Client: The target is a bacterial Crp/FNR family transcriptional regulator, with this sequence: MMLLGTMTAEQRVAAFLLNLSTRLKARGYSSAEFVLRMTREEIGSYLGLKLETVSRMFSKLQKAGVVDARSKDIRILDQAGLERV

The starting nanobody, numbered sequentially along its chain, is: EVQLLESGGGEVQPGGSLRLSCAASGFTLGSSYVSWYRQAPGKQREWVSVINTDGRTSYAESVKGRFTISRDNAKNTLYLQMSSLRAEDTAVYYCARRSSGLSISSIDSWGQGTLVTVKP

Folding the sequences together gives this model.
Amino acid sequence: MMLLGTMTAEQRVAAFLLNLSTRLKARGYSSAEFVLRMTREEIGSYLGLKLETVSRMFSKLQKAGVVDARSKDIRILDQAGLERV
Amino acid sequence: EVQLLESGGGEVQPGGSLRLSCAASGFTLGSSYVSWYRQAPGKQREWVSVINTDGRTSYAESVKGRFTISRDNAKNTLYLQMSSLRAEDTAVYYCARRSSGLSISSIDSWGQGTLVTVKP
């Protein structure tokens, strides 16, 4: 169970992506490049974050070179960096 | 002492190309996340592109497909190859190093900038 109340918005989004990546790897799919099935708004509802905040966190991770995000297409560029968020 | 020195800026016609260079000293460029930013007159500085330590890259949507970030670790130099240049690409271009600390959000070093002017 994720303790969202103690995590920053950055950490919530990073943990979301890591959990999805891990589940995909366990099923034999790519853990580094995948398509999100959720909109930014749906992710926000799941994580307890406003749409605008989720969008800013994806942009921040992209500017940091950790994730490349285009619409629903996600590439994790730096797994270790994402884990350290 | 960390230094970043940009060069290669100049005047170019629309549709033209330029390659910017950023010579790094005081650190090993390939061990850091390094980025290009730009600042047009009267605007806030905006992110353009980043390359991580593994050589993976990401780009702002406004430049994707036209600009390519790269580096030469032997020369400790970061590059930005710009093509299909447009008037809105006119700006001072800066290279920047992301902090090596635990935070992924901060830049700890900036270059002086190099001016790119795309003539209308």
């Amino acid at each position: 169970m994720m303790l969202l109340g103690t995590m920053t918005a950055e950490q919530r989004v990073a943990a979301f992506l890591l959990n999805l990546s891990t589940r995909l790897k366990a099923r034999g799919y790519s853990s580094a490049e995948f398509v999100l099935r959720m909109t930014r708004e749906e992710i926000g509802s799941y994580l307890g974050l406003k749409l605008e905040t989720v969008s800013r966190m994806f942009s921040k991770l992209q500017k940091a070179g950790v994730v490349d995000a285009r619409s629903k297409d996600i590439r994790i560029l730096d797994q270790a960096g994402l884990e350290r968020v | 002492e960390v230094q970043l020195l940009e060069s290669g800026g100049g005047e170019v016609q629309p549709g033209g190309s330029l390659r910017l260079s950023c010579a790094a000293s005081g650190f090993t460029l390939g061990s850091s996340y390094v980025s290009w930013y730009r600042q047009a007159p009267g605007k806030q500085r905006e992110w353009v592109s980043v390359i991580n330590t593994d050589g993976r890259t990401s780009y702002a949507e406004s430049v994707k497909g036209r600009f390519t970030i790269s580096r030469d670790n032997a020369k400790n130099t970061l590059y930005l190859q710009m093509s299909s240049l447009r008037a809105e690409d006119t700006a001072v271009y800066y290279c920047a190093r992301r902090s090596s600390g635990l935070s992924i959000s901060s830049i700890d070093s900036w270059g002086q900038g190099t001016l790119v002017t795309v003539k209308p």

Consultant: Every structure and binding outcome here is a prediction from a modeled complex, not a measurement.

Client: The first step makes three swaps in the binder: S58F, Y59A and R98L. How does it fare?

Consultant: It ranks worse than the start, which remains the working design. In CDR2, S58 hydrogen-bonds to target D68 and Y59 only grazes target Q62, while R98 in CDR3 bonds to the backbone of target A64. Phenylalanine and leucine side chains cannot make those bonds. That may be the cost, but the variant has no reliable pose to confirm it.

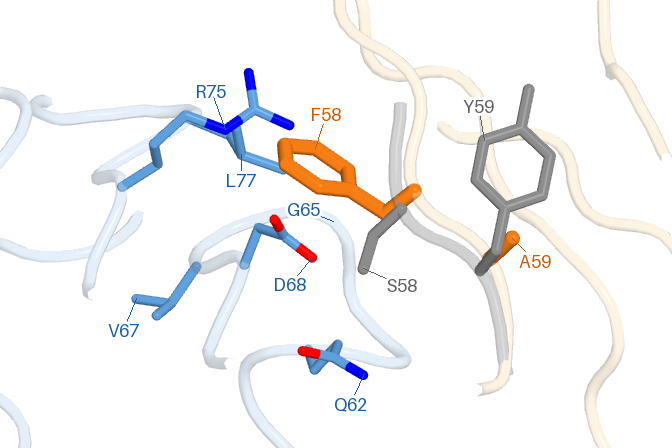
S58F and Y59A are overlaid on the earlier pose near target Q62 and D68, with old side chains gray, new ones orange and target residues blue. The close-ups each come from a single predicted structure, whose polar contacts are dashed; some don't hold up in repeat predictions, and the text doesn't count them.

Client: What about V50F and T57P in CDR2?

Consultant: The pair comes out behind in the prediction. V50 rests against target G65, and the backbone of T57 hydrogen-bonds to target R75. The new contacts are uncertain, but phenylalanine could crowd the close approach that glycine allows, and proline could distort the bonding backbone.

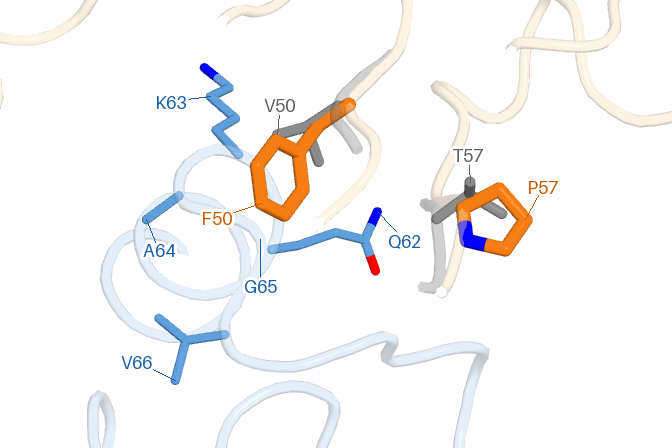
V50F and T57P are superimposed on the earlier pose, with target Q62 through V66.

Client: And G30S, R56Y and S58T?

Consultant: That is expected to be a weaker binder. G30 in CDR1 has no stable contact, but R56 lies against target L77 and bonds to the backbone of target I76, while S58 holds target D68. The variant cannot be placed with confidence, so disruption of those CDR2 contacts is only an inference.

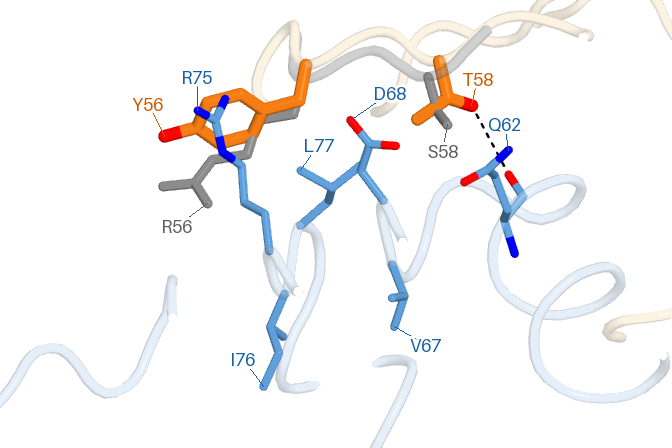
S58T and R56Y are shown with target D68, I76 and L77.

Client: What does S100P do alone?

Consultant: It ranks about the same and is not kept. Neither residue at this CDR3 position steadily touches the target. Binder R98 loses its bond to the backbone of target A64, with no evident net cost.

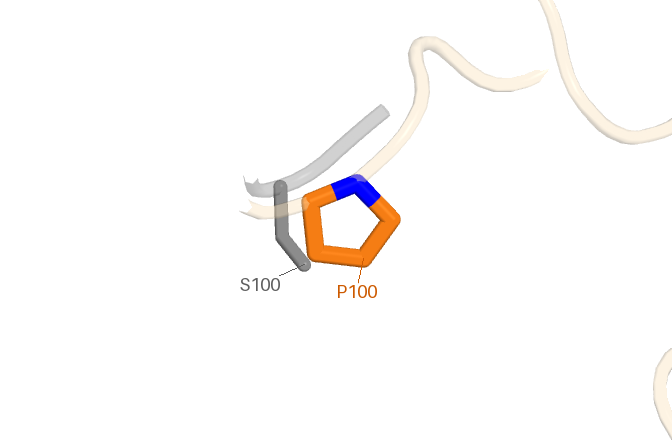
S100P is shown with no target residue close enough to draw.

Client: And G30S by itself?

Consultant: The prediction is essentially level, so the start stays as the working design. Serine, like glycine, makes no lasting contact here. This suggests that R56Y, S58T or both caused the earlier three-swap setback.

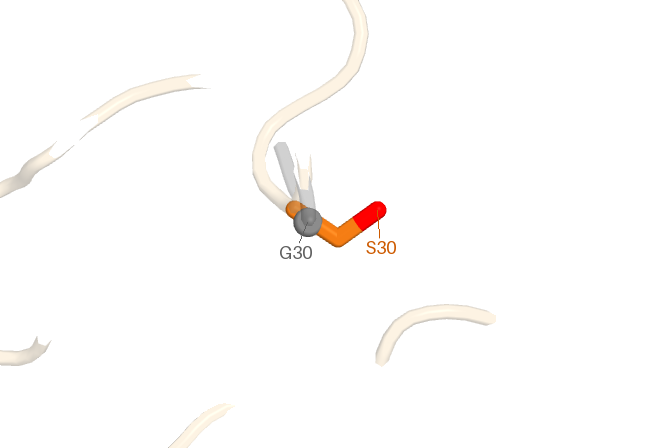
G30S appears without any target residue in drawing range.

Client: Suppose R56Y is paired with S58Y.

Consultant: The design ranks worse, and no dependable pose emerges. Two bulky rings replace a flexible arginine along target L77 and a small serine against target D68. Tyrosine has a hydroxyl, but probably holds it too far out to reproduce serine's bond.

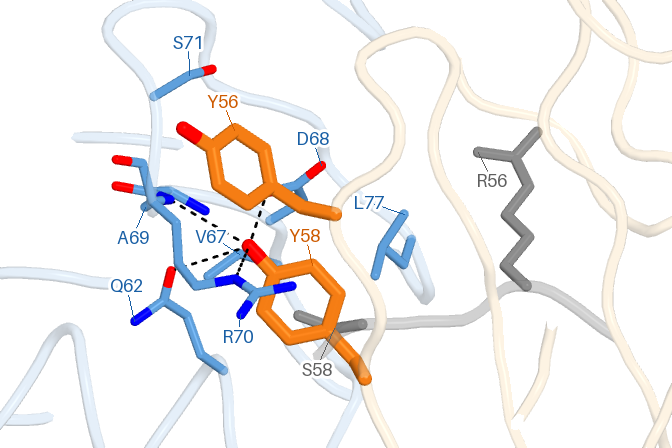
S58Y and R56Y are drawn with target D68, R70 and L77.

Client: How do G101R and L102S in CDR3 compare?

Consultant: They come out ahead in the prediction and enter the working design. Neither original residue has a steady contact; afterward R101 just brushes target R84, and S102 still has no partner. The contacts do not explain the gain. A change in the loop's preferred shape is possible, but neither swap can be credited alone.

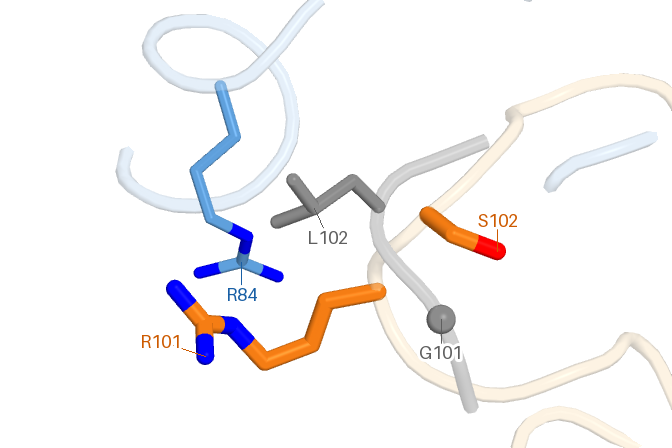
G101R and L102S are shown with target R84.

Client: The next step is D54A in CDR2.

Consultant: It is expected to be a stronger binder, and the swap is carried forward. Neither aspartate nor alanine consistently touches the target, so no direct contact accounts for this. Removing a negative charge could matter at a distance.

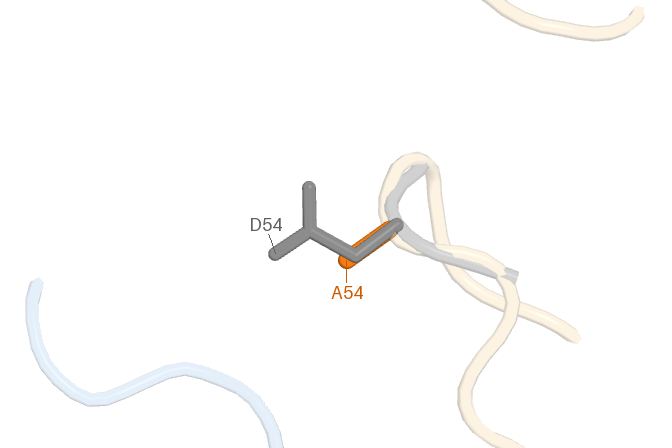
D54A is pictured with no target residue near enough to include.

Client: What happens with V50Y, R101D and I104W?

Consultant: They fall far behind the working design in the prediction. V50 sits against target G65, and I104 in CDR3 nestles against K60, L61 and A64 on a target helix. Large aromatics may not fit either spot, though there is no trustworthy pose to check. Binder R101 has no steady contact, but its charge reversal could also contribute.

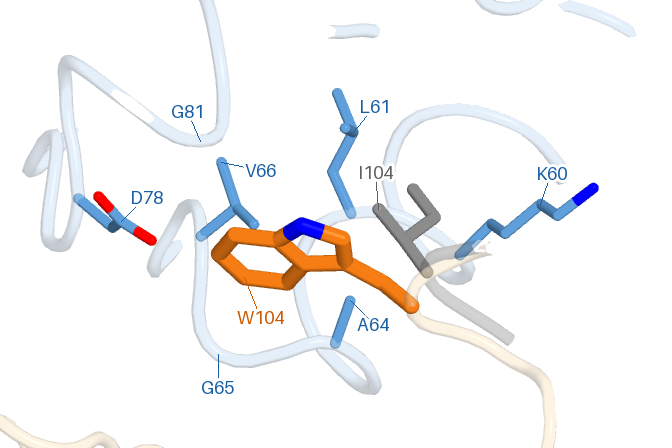
I104W is laid onto the earlier pose among target K60, L61 and A64.

Client: And A54D, R56G and S58A?

Consultant: That combination ranks worse. G56 barely reaches target L77, losing arginine's packing and backbone bond there. A58 touches target Q62 and D68 but lacks the bonding hydroxyl, and binder S105 slips off target K60. The restored D54 lies near target D78, a likely repulsion that may also explain why D54A helps.

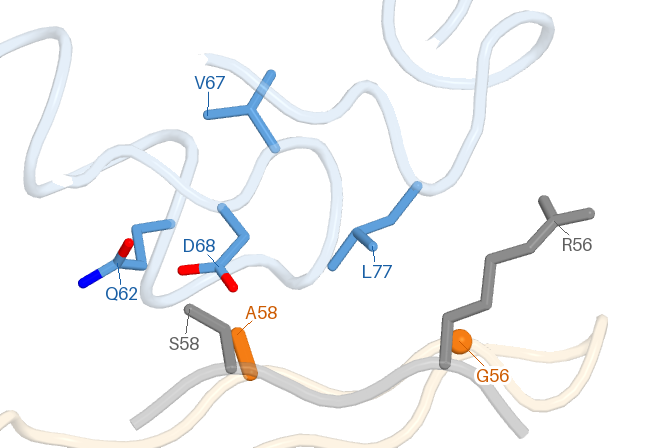
S58A and R56G appear with target Q62, D68 and L77.

Client: What about S32N and V34M in CDR1, together with S100P?

Consultant: This variant ranks far better and becomes the working design. Positions 32 and 34 have no stable target contact before or after, and P100 only skims target R84. Elsewhere, binder Y33 gains a hydrogen bond to target R84, binder N52 settles against target G65, and binder S105 trades packing for a hydrogen bond with target K60. Packing is lost between binder Y33 and target A64, and between binder K64 and target R70.

The benefit therefore looks indirect, perhaps through repositioned loops. S100P alone is neutral on the starting design, so the credit belongs to the combination in this background.

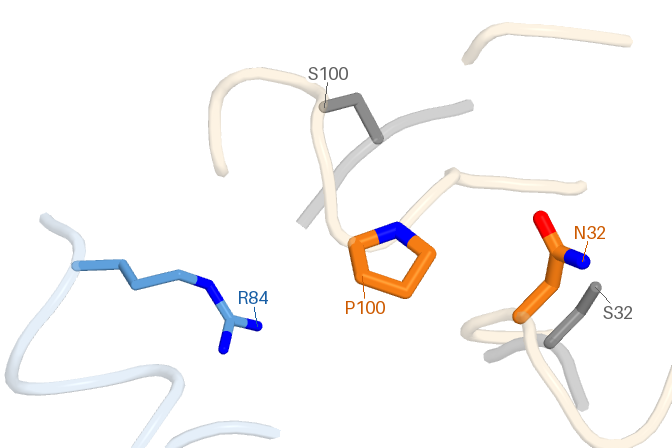
S100P and S32N are displayed with target R84.

Client: How does a step with S35N and S58P turn out?

Consultant: It comes out behind in the prediction. Position 35 hardly touches target K63 either way. P58 leans on target Q62 and L77 but gives up the bond to D68. Binder I104 gains contact with target K60, while binder Y33 and V50 both lose their packing against target G65, suggesting a shifted fit.

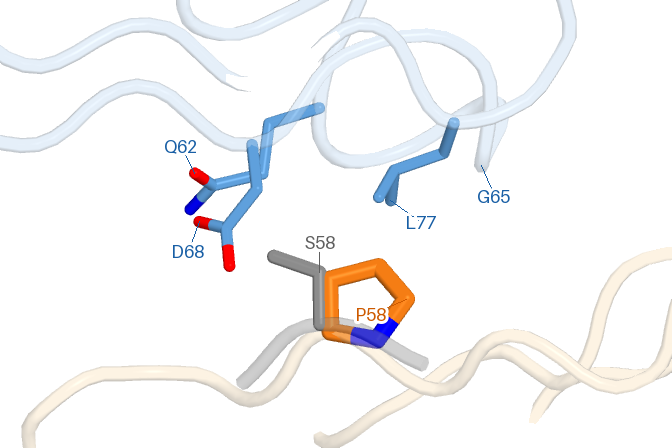
S58P is shown among target Q62, G65, D68 and L77.

Client: And L29F, S58N and S105D?

Consultant: A much weaker binder is expected, with no reliable pose. L29 has no steady contact, whereas S58 and S105 hydrogen-bond to target D68 and K60, respectively. Aspartate beside lysine looks attractive on paper, but those bonds may depend on serine's small size. L29F could also disturb CDR1.

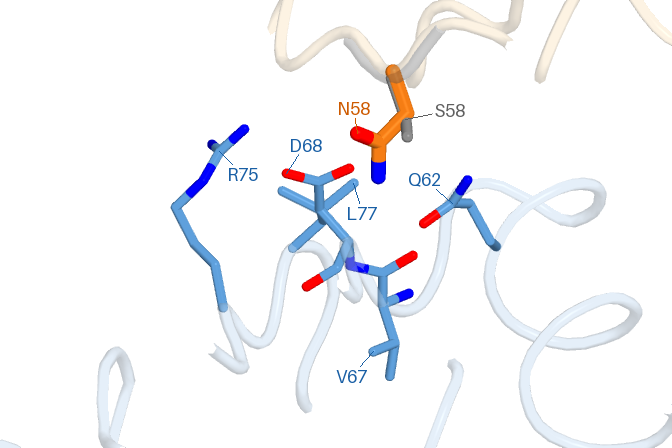
S58N is overlaid on the earlier pose near target Q62, D68 and L77.

Client: What do N52K and R56Y do?

Consultant: They rank far worse. N52 bonds to the target backbone at G65 and L77, and R56 also bonds to that of L77. Asparagine's compact amide can both donate and accept hydrogen bonds, while lysine is longer and only donates. The new pose is uncertain, but both backbone attachments are plausibly disrupted.

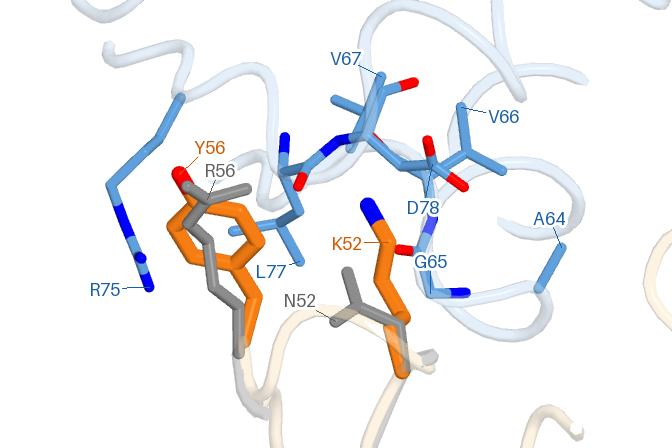
N52K and R56Y are placed on the earlier pose beside target G65, L77 and D78.

Client: Consider V50S, I104M and S105E.

Consultant: The prediction puts them far behind, without a clear pose. In the working design, V50 covers target G65, I104 fits among target E10, L61, A64 and V85, and S105 bonds to target K60. Serine offers less nonpolar surface than valine, methionine lacks isoleucine's branched shape, and glutamate may overshoot the lysine. Any of these could contribute.

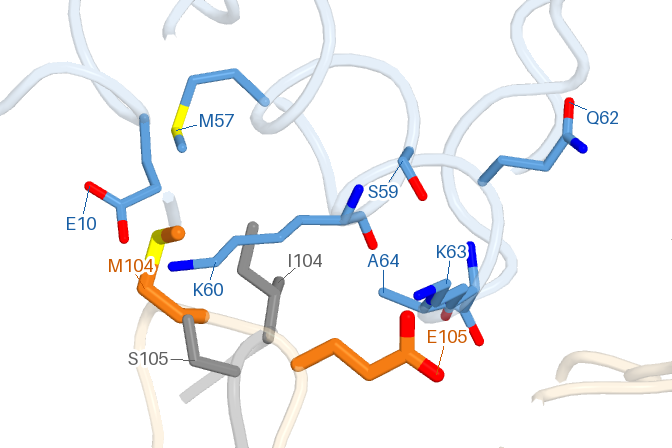
I104M and S105E are superimposed on the earlier pose near target E10, K60 and A64.

Client: What about S58T with R98K?

Consultant: It ranks far worse, although both swaps are conservative. T58 keeps the bond to target D68 and adds packing against target Q62 and L77. K98 still touches target A64 but loses the backbone bond. Also gone are the bonds from binder Y33 to target R84 and binder S105 to target K60, and the packing of binder N52 on target G65. The extra methyl or the missing guanidinium may unsettle the wider interface.

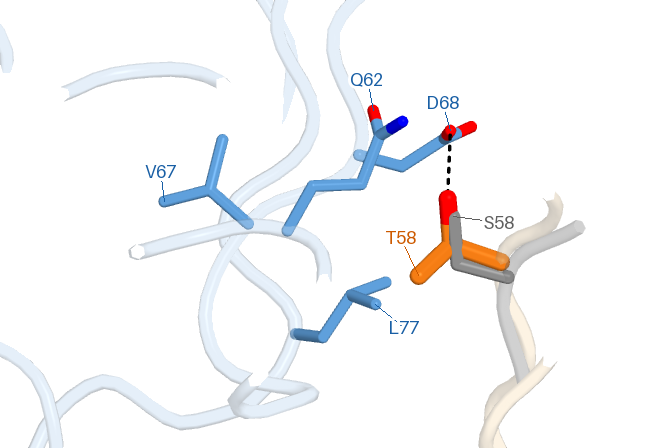
S58T is drawn with target Q62, V67, D68 and L77.

Client: Which design is best overall?

Consultant: The one carrying S32N, V34M, D54A, S100P, G101R and L102S. It ranks far better than the start, and its interface is confidently predicted. Its sequence is: EVQLLESGGGEVQPGGSLRLSCAASGFTLGSNYMSWYRQAPGKQREWVSVINTAGRTSYAESVKGRFTISRDNAKNTLYLQMSSLRAEDTAVYYCARRSPRSSISSIDSWGQGTLVTVKP

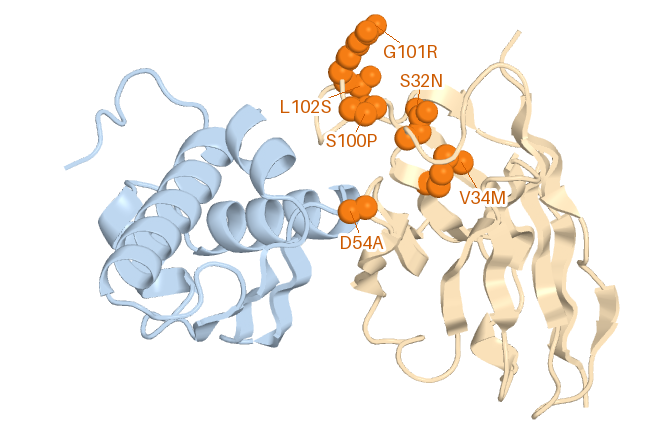
The whole final complex shows the target in pale blue and the binder in pale orange, with side chains that differ from the start as orange spheres.

Client: So what does this target want from a binder?

Consultant: The predictions favor precise hydrogen bonds around compact nonpolar contacts. In CDR2, that means valine at 50 against target G65, asparagine at 52 and arginine at 56 for the target backbone, and a small hydroxyl at 58 for target D68. In CDR3, they favor arginine at 98 for the backbone of target A64, isoleucine at 104 against target L61 and V85, and serine at 105 for target K60.

Binder Y33 adds bonds to target D78 and R84. From the binder framework, W47 lies against target Q62 and K63, and E61 forms a salt bridge with target R70.

The predictions disfavor aspartate at binder 54, and combinations that put aromatics at 50, 56, 58 or 104, or proline at 57 or 58. Every variant replacing S58 ranks lower, though always alongside other swaps. The favored designs keep the contacting side chains and vary the loop residues around them.